Researcher: The target is a bacterial DUF433 domain-containing protein. Its sequence is: MVAVISEHIEITPGVCGGKPRIAGHRIRVQDVVIWHEHKGMSPDEIVSRYPTITLSDVYAALAYYHDHIEDIQQQMREGKILVRELQAKTPSKVQQKLRG

The starting design, a 92-residue minibinder, is: GKLTKKQLADIAENYPNVDFVFVLPDGEELPPSQIYEGNITEEELDEILKKGVSIIIKSKDPEKIEEVKNLFKEYLGDDDDDDKFDFYSVVQ

Modelled complex:
Amino acid sequence: MVAVISEHIEITPGVCGGKPRIAGHRIRVQDVVIWHEHKGMSPDEIVSRYPTITLSDVYAALAYYHDHIEDIQQQMREGKILVRELQAKTPSKVQQKLRG
Amino acid sequence: GKLTKKQLADIAENYPNVDFVFVLPDGEELPPSQIYEGNITEEELDEILKKGVSIIIKSKDPEKIEEVKNLFKEYLGDDDDDDKFDFYSVVQ
């Protein structure tokens, strides 16, 4: 038996760092999670703001997230750590200008 | 002479194995896909860029990283505002 539920979510090595994304787009599952779970956008609001994706795409991303919560949250933490480490090693001129 | 939504989308299409993200001055990440797939206007993009962004470019192919970096440098204009843009290259 083959499960047929993955036409909306794709993992492609080298694309978006190999992170789960909406198929055909560089919108990641974690982006939808931030919009919906953290910023409180409804699926309808999301597709209104990002009209290249569909309601089905948004619901599939949220379903994928709830099946892989720990993995997605760890990926988001690792992304934040990478940025912090890059900027600690090579200080950001953009952030220094803001403080000035 | 400014970076447009179409130029961002074209870079993404032409470099499928290069991941690139903007980091705003307050540290918030703004993936360019949220710009070119979203309904933000070119004027709003201009305002974001005027405040400055750090650009993180990540790929297994360092030559592709350099190509994308050079495209951003070309589109964002020459060196007259060097303190508005940082580039971080990650080979991975």

Where does it sit?

Modeller: The site spans the target's loops around C16, R26 and T52, helical residues such as W35 and V83, and the stretch from T90 to L98. Every structure and effect on binding here is a computed prediction, not a measurement.

Researcher: The first mutant is P16A+S33Y. Binder P16's backbone hydrogen-bonds to target R26, while S33 rests on R26 and bonds to its backbone.

Modeller: It is predicted to bind worse. A16 loses its bond, and Y33 spreads across target R26, I27 and D31, bonding to R28 and D31. Tyrosine may be too bulky here, though its effect isn't isolated.

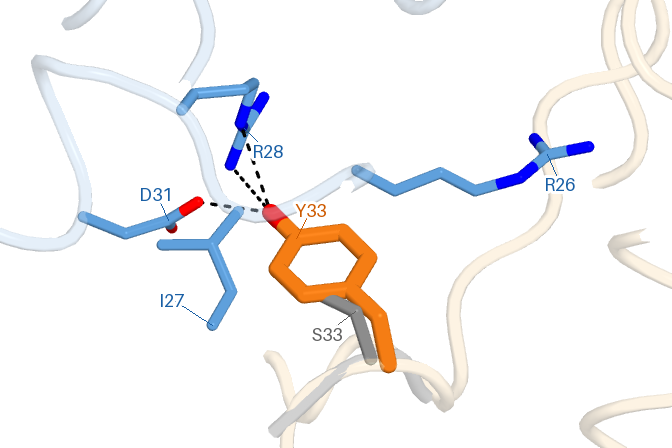
S33Y beside target R26, I27, R28 and D31, with the old side chain gray, the new one orange and target residues blue. Here and below, any dashes link polar atoms that lie close in one sampled model; the description keeps to bonds found in a majority of the models.

Researcher: What about P16I+G38A? P16 has that backbone bond, and G38 grazes target R49 and Y50.

Modeller: Predicted binding is about the same. A38 settles against target Y50 while I16 loses the bond, which is either dispensable or compensated for.

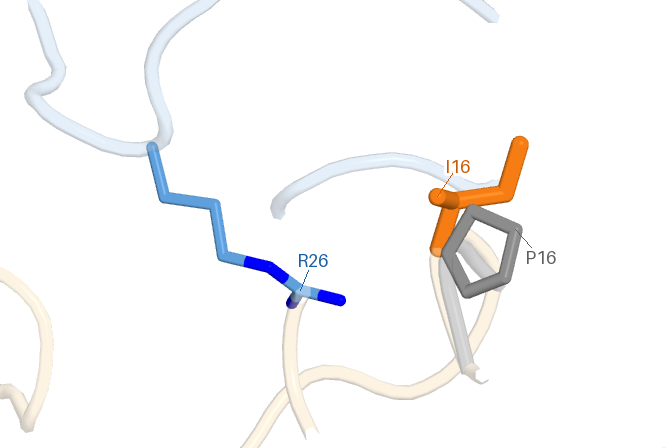
P16I near target R26.

Researcher: And E29F+S33A? E29 only brushes target G79, K80 and V83, and S33 bonds to target R26's backbone.

Modeller: This pair is predicted to bind better and becomes the parent sequence. F29 lies against all three residues, and A33 stays on R26 without the bond. Covering a largely nonpolar helix surface with an aromatic ring probably helps, although alanine may contribute.

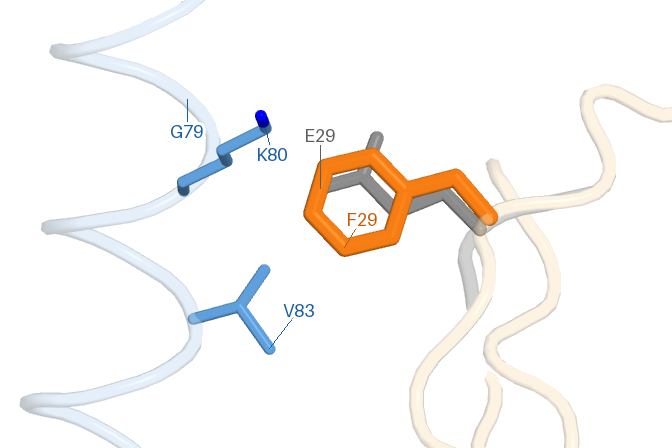
E29F with target G79, K80 and V83.

Researcher: Take N17Y+D86N. N17 skims target P13 to V15. D86 hydrogen-bonds to target S92 and the backbone of K93 and V94.

Modeller: The combination is computed to be unfavorable. Y17 rests on target G14 and V15, but N86 loses those bonds, and binder S54 lets go of S92. Charged aspartate likely accepts hydrogen bonds at this helix start better than neutral asparagine.

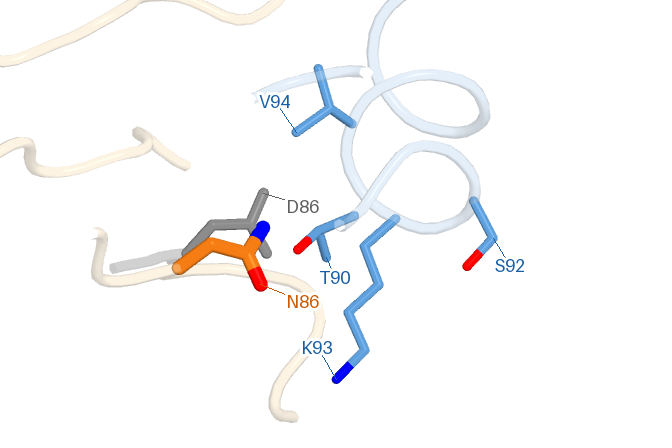
D86N with target T90, S92, K93 and V94.

Researcher: How does Y15N+P16D fare? Both original residues bond to target R26 through their backbones.

Modeller: Little change is predicted. D16 forms a salt bridge with R26, while binder positions 12, 15 and 18 lose their bonds to it. The charge pair may offset those losses.

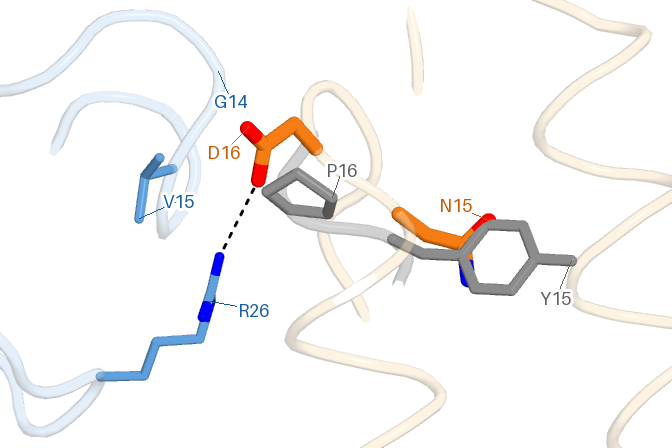
Y15N+P16D near target G14, V15 and R26.

Researcher: And Y15W+D86N? Y15's backbone holds target R26, and D86 holds target S92 to V94.

Modeller: It is predicted to bind far more weakly. W15 keeps its bond. N86 still bonds to target K93's backbone but no longer to S92 or V94, and binder P25 leaves target V94 and L98. Losing aspartate seems to loosen this region, though tryptophan may add to the cost.

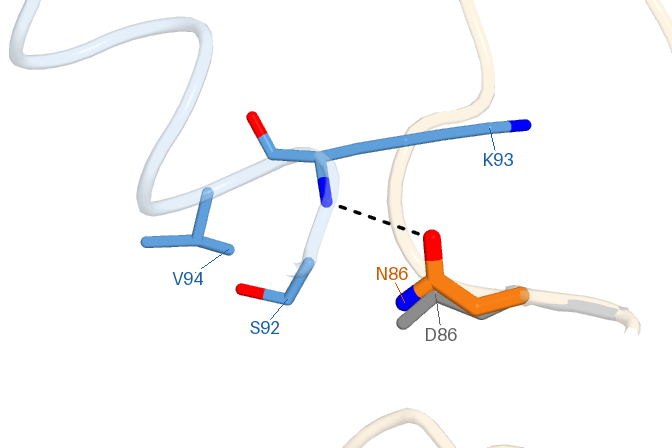
D86N with target S92, K93 and V94.

Researcher: What happens with A33D+D86N? A33 leans on target R26, and D86 bonds to target S92 to V94.

Modeller: Predicted binding is much worse. No reliable arrangement of the complex emerges, so contacts cannot explain it.

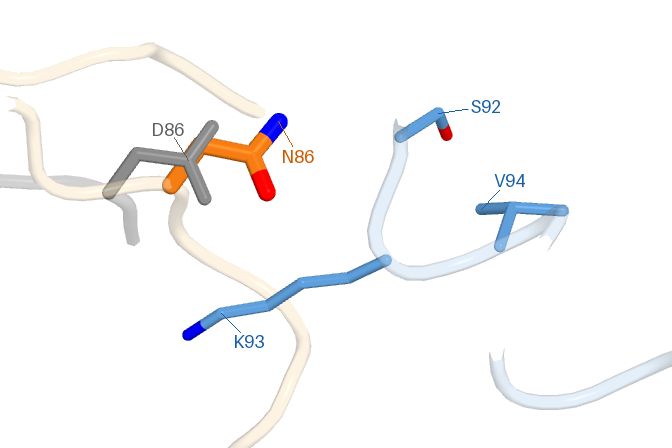
D86N and target S92, K93 and V94.

Researcher: Consider P16E+G38D. P16 bonds to target R26, and G38 sits loosely by target R49 and Y50.

Modeller: The mutant is predicted to bind more weakly. E16 keeps the backbone bond, and D38 gains a salt bridge to target R49, but neighbouring binder E37 stops packing against target T52. The new charge pair may disturb the fit beside it.

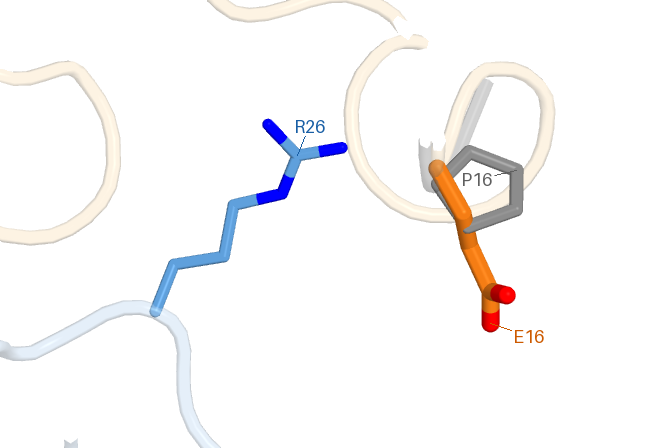
P16E near target R26.

Researcher: And P16Q+D81E? P16 has its bond to target R26, while D81 has no lasting contact.

Modeller: The computed effect is neutral. Q16 loses the bond and E81 remains unengaged, suggesting that proline isn't essential at 16.

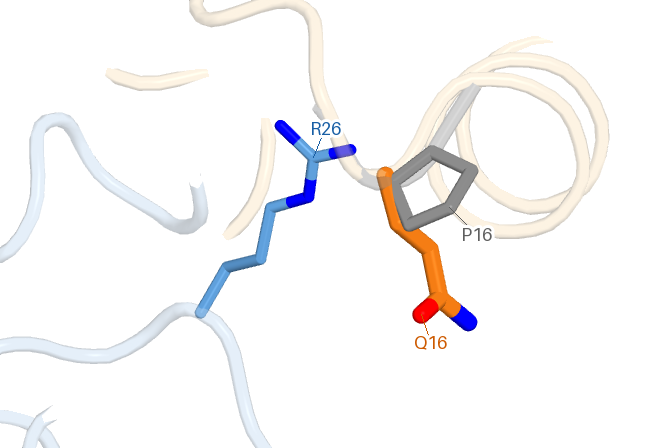
P16Q near target R26.

Researcher: What of V18D+D83S? V18's backbone bonds to target R26, and D83 lies against target K97.

Modeller: This is computed to be strongly unfavorable. D18 loses contact, and S83 only grazes K97. Y15N+P16D tolerates losing the bond at 18, so the cost may come from replacing a nonpolar side chain with a charge, or removing an acid near lysine.

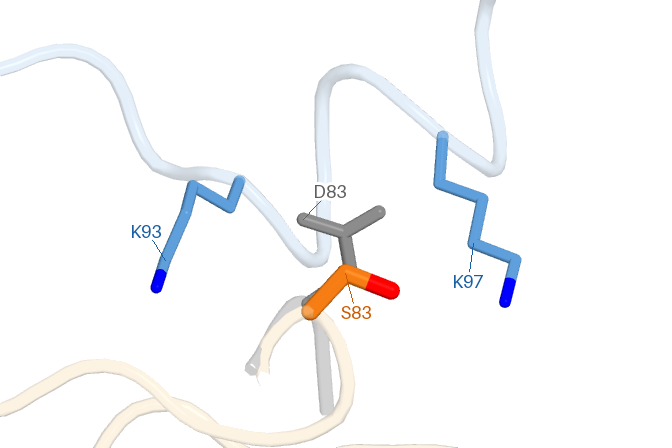
D83S with target K93 and K97.

Researcher: Now P31V+V53I. P31 lightly touches target R28 and D31, and V53 skims target V94.

Modeller: Weaker binding is predicted. Both replacements stay marginal, while binder Q34 switches its hydrogen bond from target D31 to Y50. These contacts offer no clear explanation.

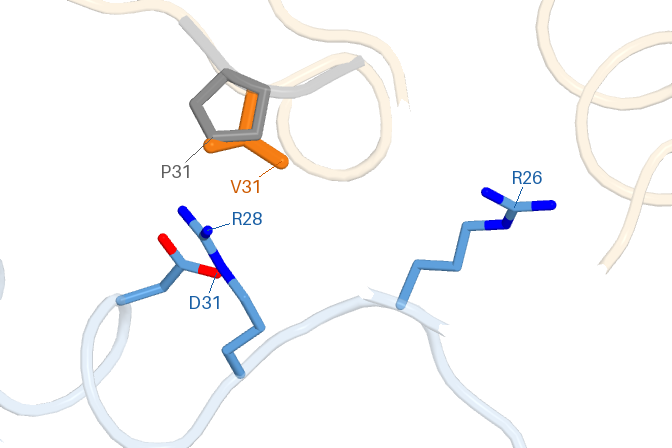
P31V with target R26, R28 and D31.

Researcher: And E37Q+G52L? E37 hydrogen-bonds to target H25 and T52 and lies against I27. G52 just reaches target V94.

Modeller: It is predicted to bind far worse, with no dependable placement of the binder. Either the lost charge or leucine's bulk in a glycine loop could be responsible.

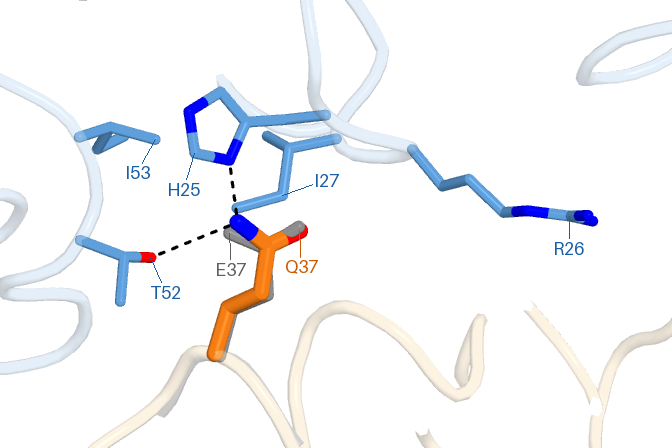
E37Q and target H25, R26, I27, T52 and I53.

Researcher: How about S54G+D86A? Both original residues hydrogen-bond to target S92.

Modeller: The pair is computed to be highly unfavorable. Neither replacement bonds to S92, and binder Y88 loses its bond to that residue's backbone. Stripping both polar side chains probably dismantles a shared network.

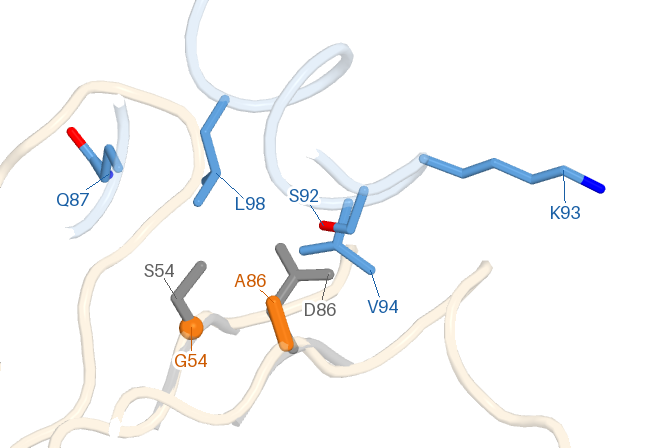
S54G+D86A with target Q87, S92, K93, V94 and L98.

Researcher: Take D26N+Q34G. D26 brushes target Q95 and L98. Q34 bonds to target D31 and rests on W35 and Y50.

Modeller: Predicted binding hardly moves. N26 stays peripheral and G34 gives up most contact, while binder P31 and A33 settle onto target D31 and I27, perhaps compensating.

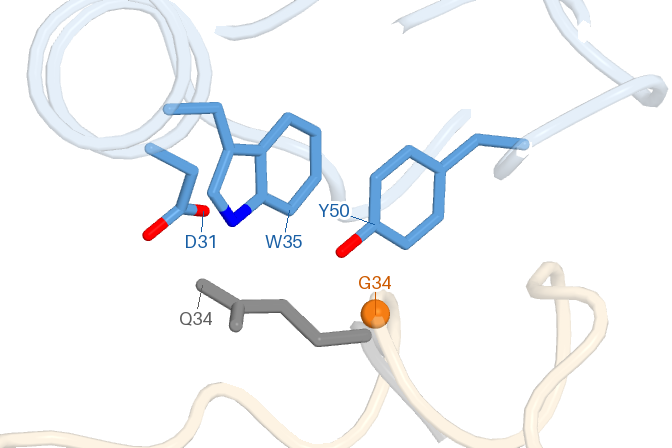
Q34G with target D31, W35 and Y50.

Researcher: And D19N+E37F? D19 lies against target C16, and E37 bonds to target H25 and T52.

Modeller: Much weaker binding is predicted. N19 gains bonds to the target backbone at C16 and G17. F37 touches target I27 and T52 but cannot make glutamate's hydrogen bonds, the likelier cause since E37Q+G52L also fares badly.

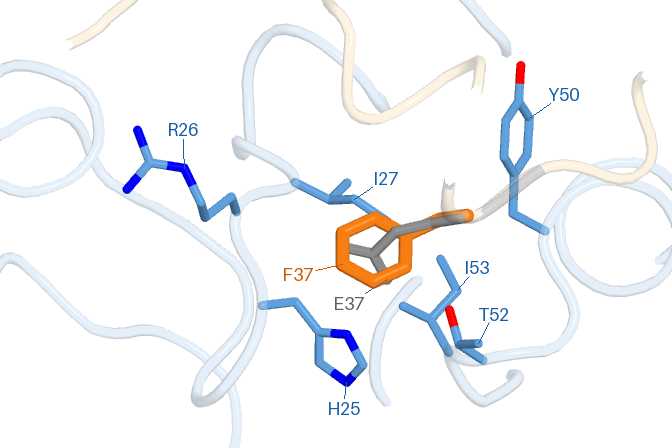
E37F with target H25, R26, I27, Y50, T52 and I53.

Researcher: What about F29A+D86F? F29 covers target G79, K80 and V83, and D86 bonds to target S92 to V94.

Modeller: This mutant is predicted to bind worse. A29 loses contact, and F86 rests on target T90 without aspartate's bonds. Both losses plausibly matter.

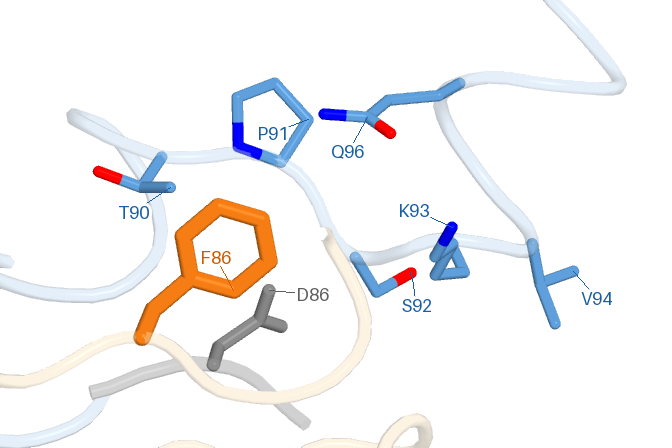
D86F with target T90, P91, S92, K93, V94 and Q96.

Researcher: And N17Y+Q34E? N17 skims target P13 to V15. Q34 bonds to target D31 and rests on W35 and Y50.

Modeller: It is predicted to bind more tightly and becomes the parent sequence. Y17 lies on target G14 and V15. E34 keeps the aromatic contacts and hydrogen-bonds to target W35, despite sitting near the like-charged D31. Either mutation could supply the gain, and Y17's showing here points to D86N as the liability in their earlier pairing.

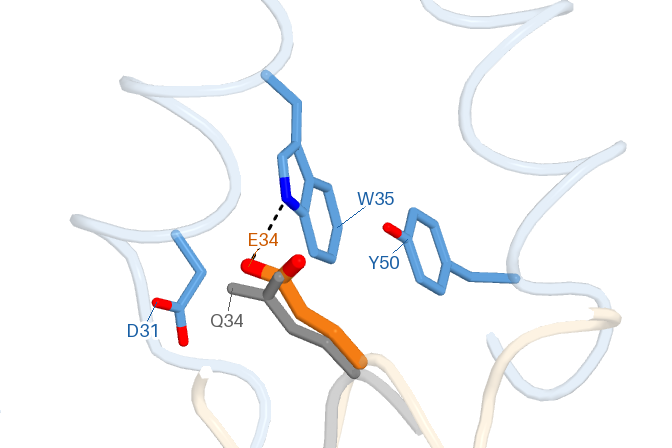
Q34E with target D31, W35 and Y50.

Researcher: Consider G27Y+N39E. G27 grazes target Q95. N39 bonds to the target backbone at S48 and R49.

Modeller: The change is computed to be unfavorable. Y27 reaches Q95, and E39 keeps the R49 backbone bond and touches target P51, but loses the S48 bond. Glutamate cannot donate a hydrogen bond as asparagine does, which may matter. Binder D81 also loses the salt bridge to target K97 that it makes in this parent sequence.

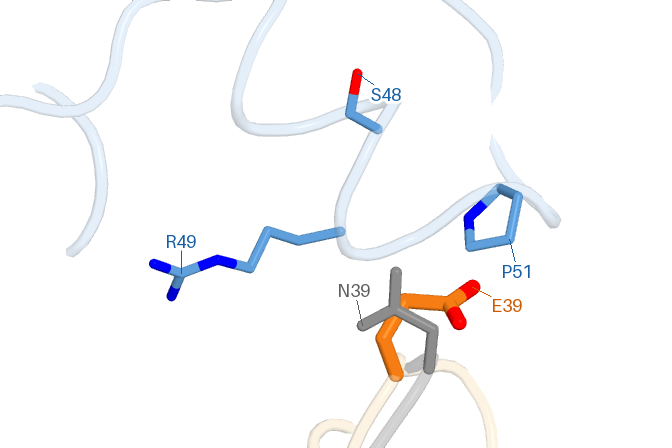
N39E with target S48, R49 and P51.

Researcher: Which design comes out best overall?

Modeller: The one carrying N17Y+E29F+S33A+Q34E, predicted to bind better than the start and with a confidently modelled interface: GKLTKKQLADIAENYPYVDFVFVLPDGEFLPPAEIYEGNITEEELDEILKKGVSIIIKSKDPEKIEEVKNLFKEYLGDDDDDDKFDFYSVVQ

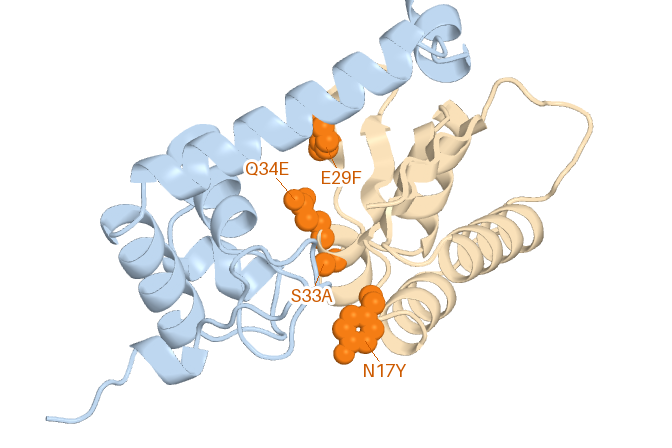
The final complex, with the target pale blue, the binder pale orange and side chains that differ from the start as orange spheres.

Researcher: So what does this target want from a binder?

Modeller: The predictions favor aspartate at binder 86, supported by S54 and Y88, against the target's S92 region, and glutamate at 37 for target H25 and T52. They favor an aromatic ring at 29 over target G79, K80 and V83, and a small residue at 33 beside target R26. Tyrosine at 17 and glutamate at 34 are favored together, while position 16 accepts varied side chains.

The predictions argue against removing the acids at 37 or 86, even for their amides, and more tentatively against bulk or charge at 33 or replacing V18, N39 or D83. Mutations come in pairs, so these individual preferences remain inferences. Extra contacts alone often bring no predicted gain, especially when existing hydrogen bonds are sacrificed.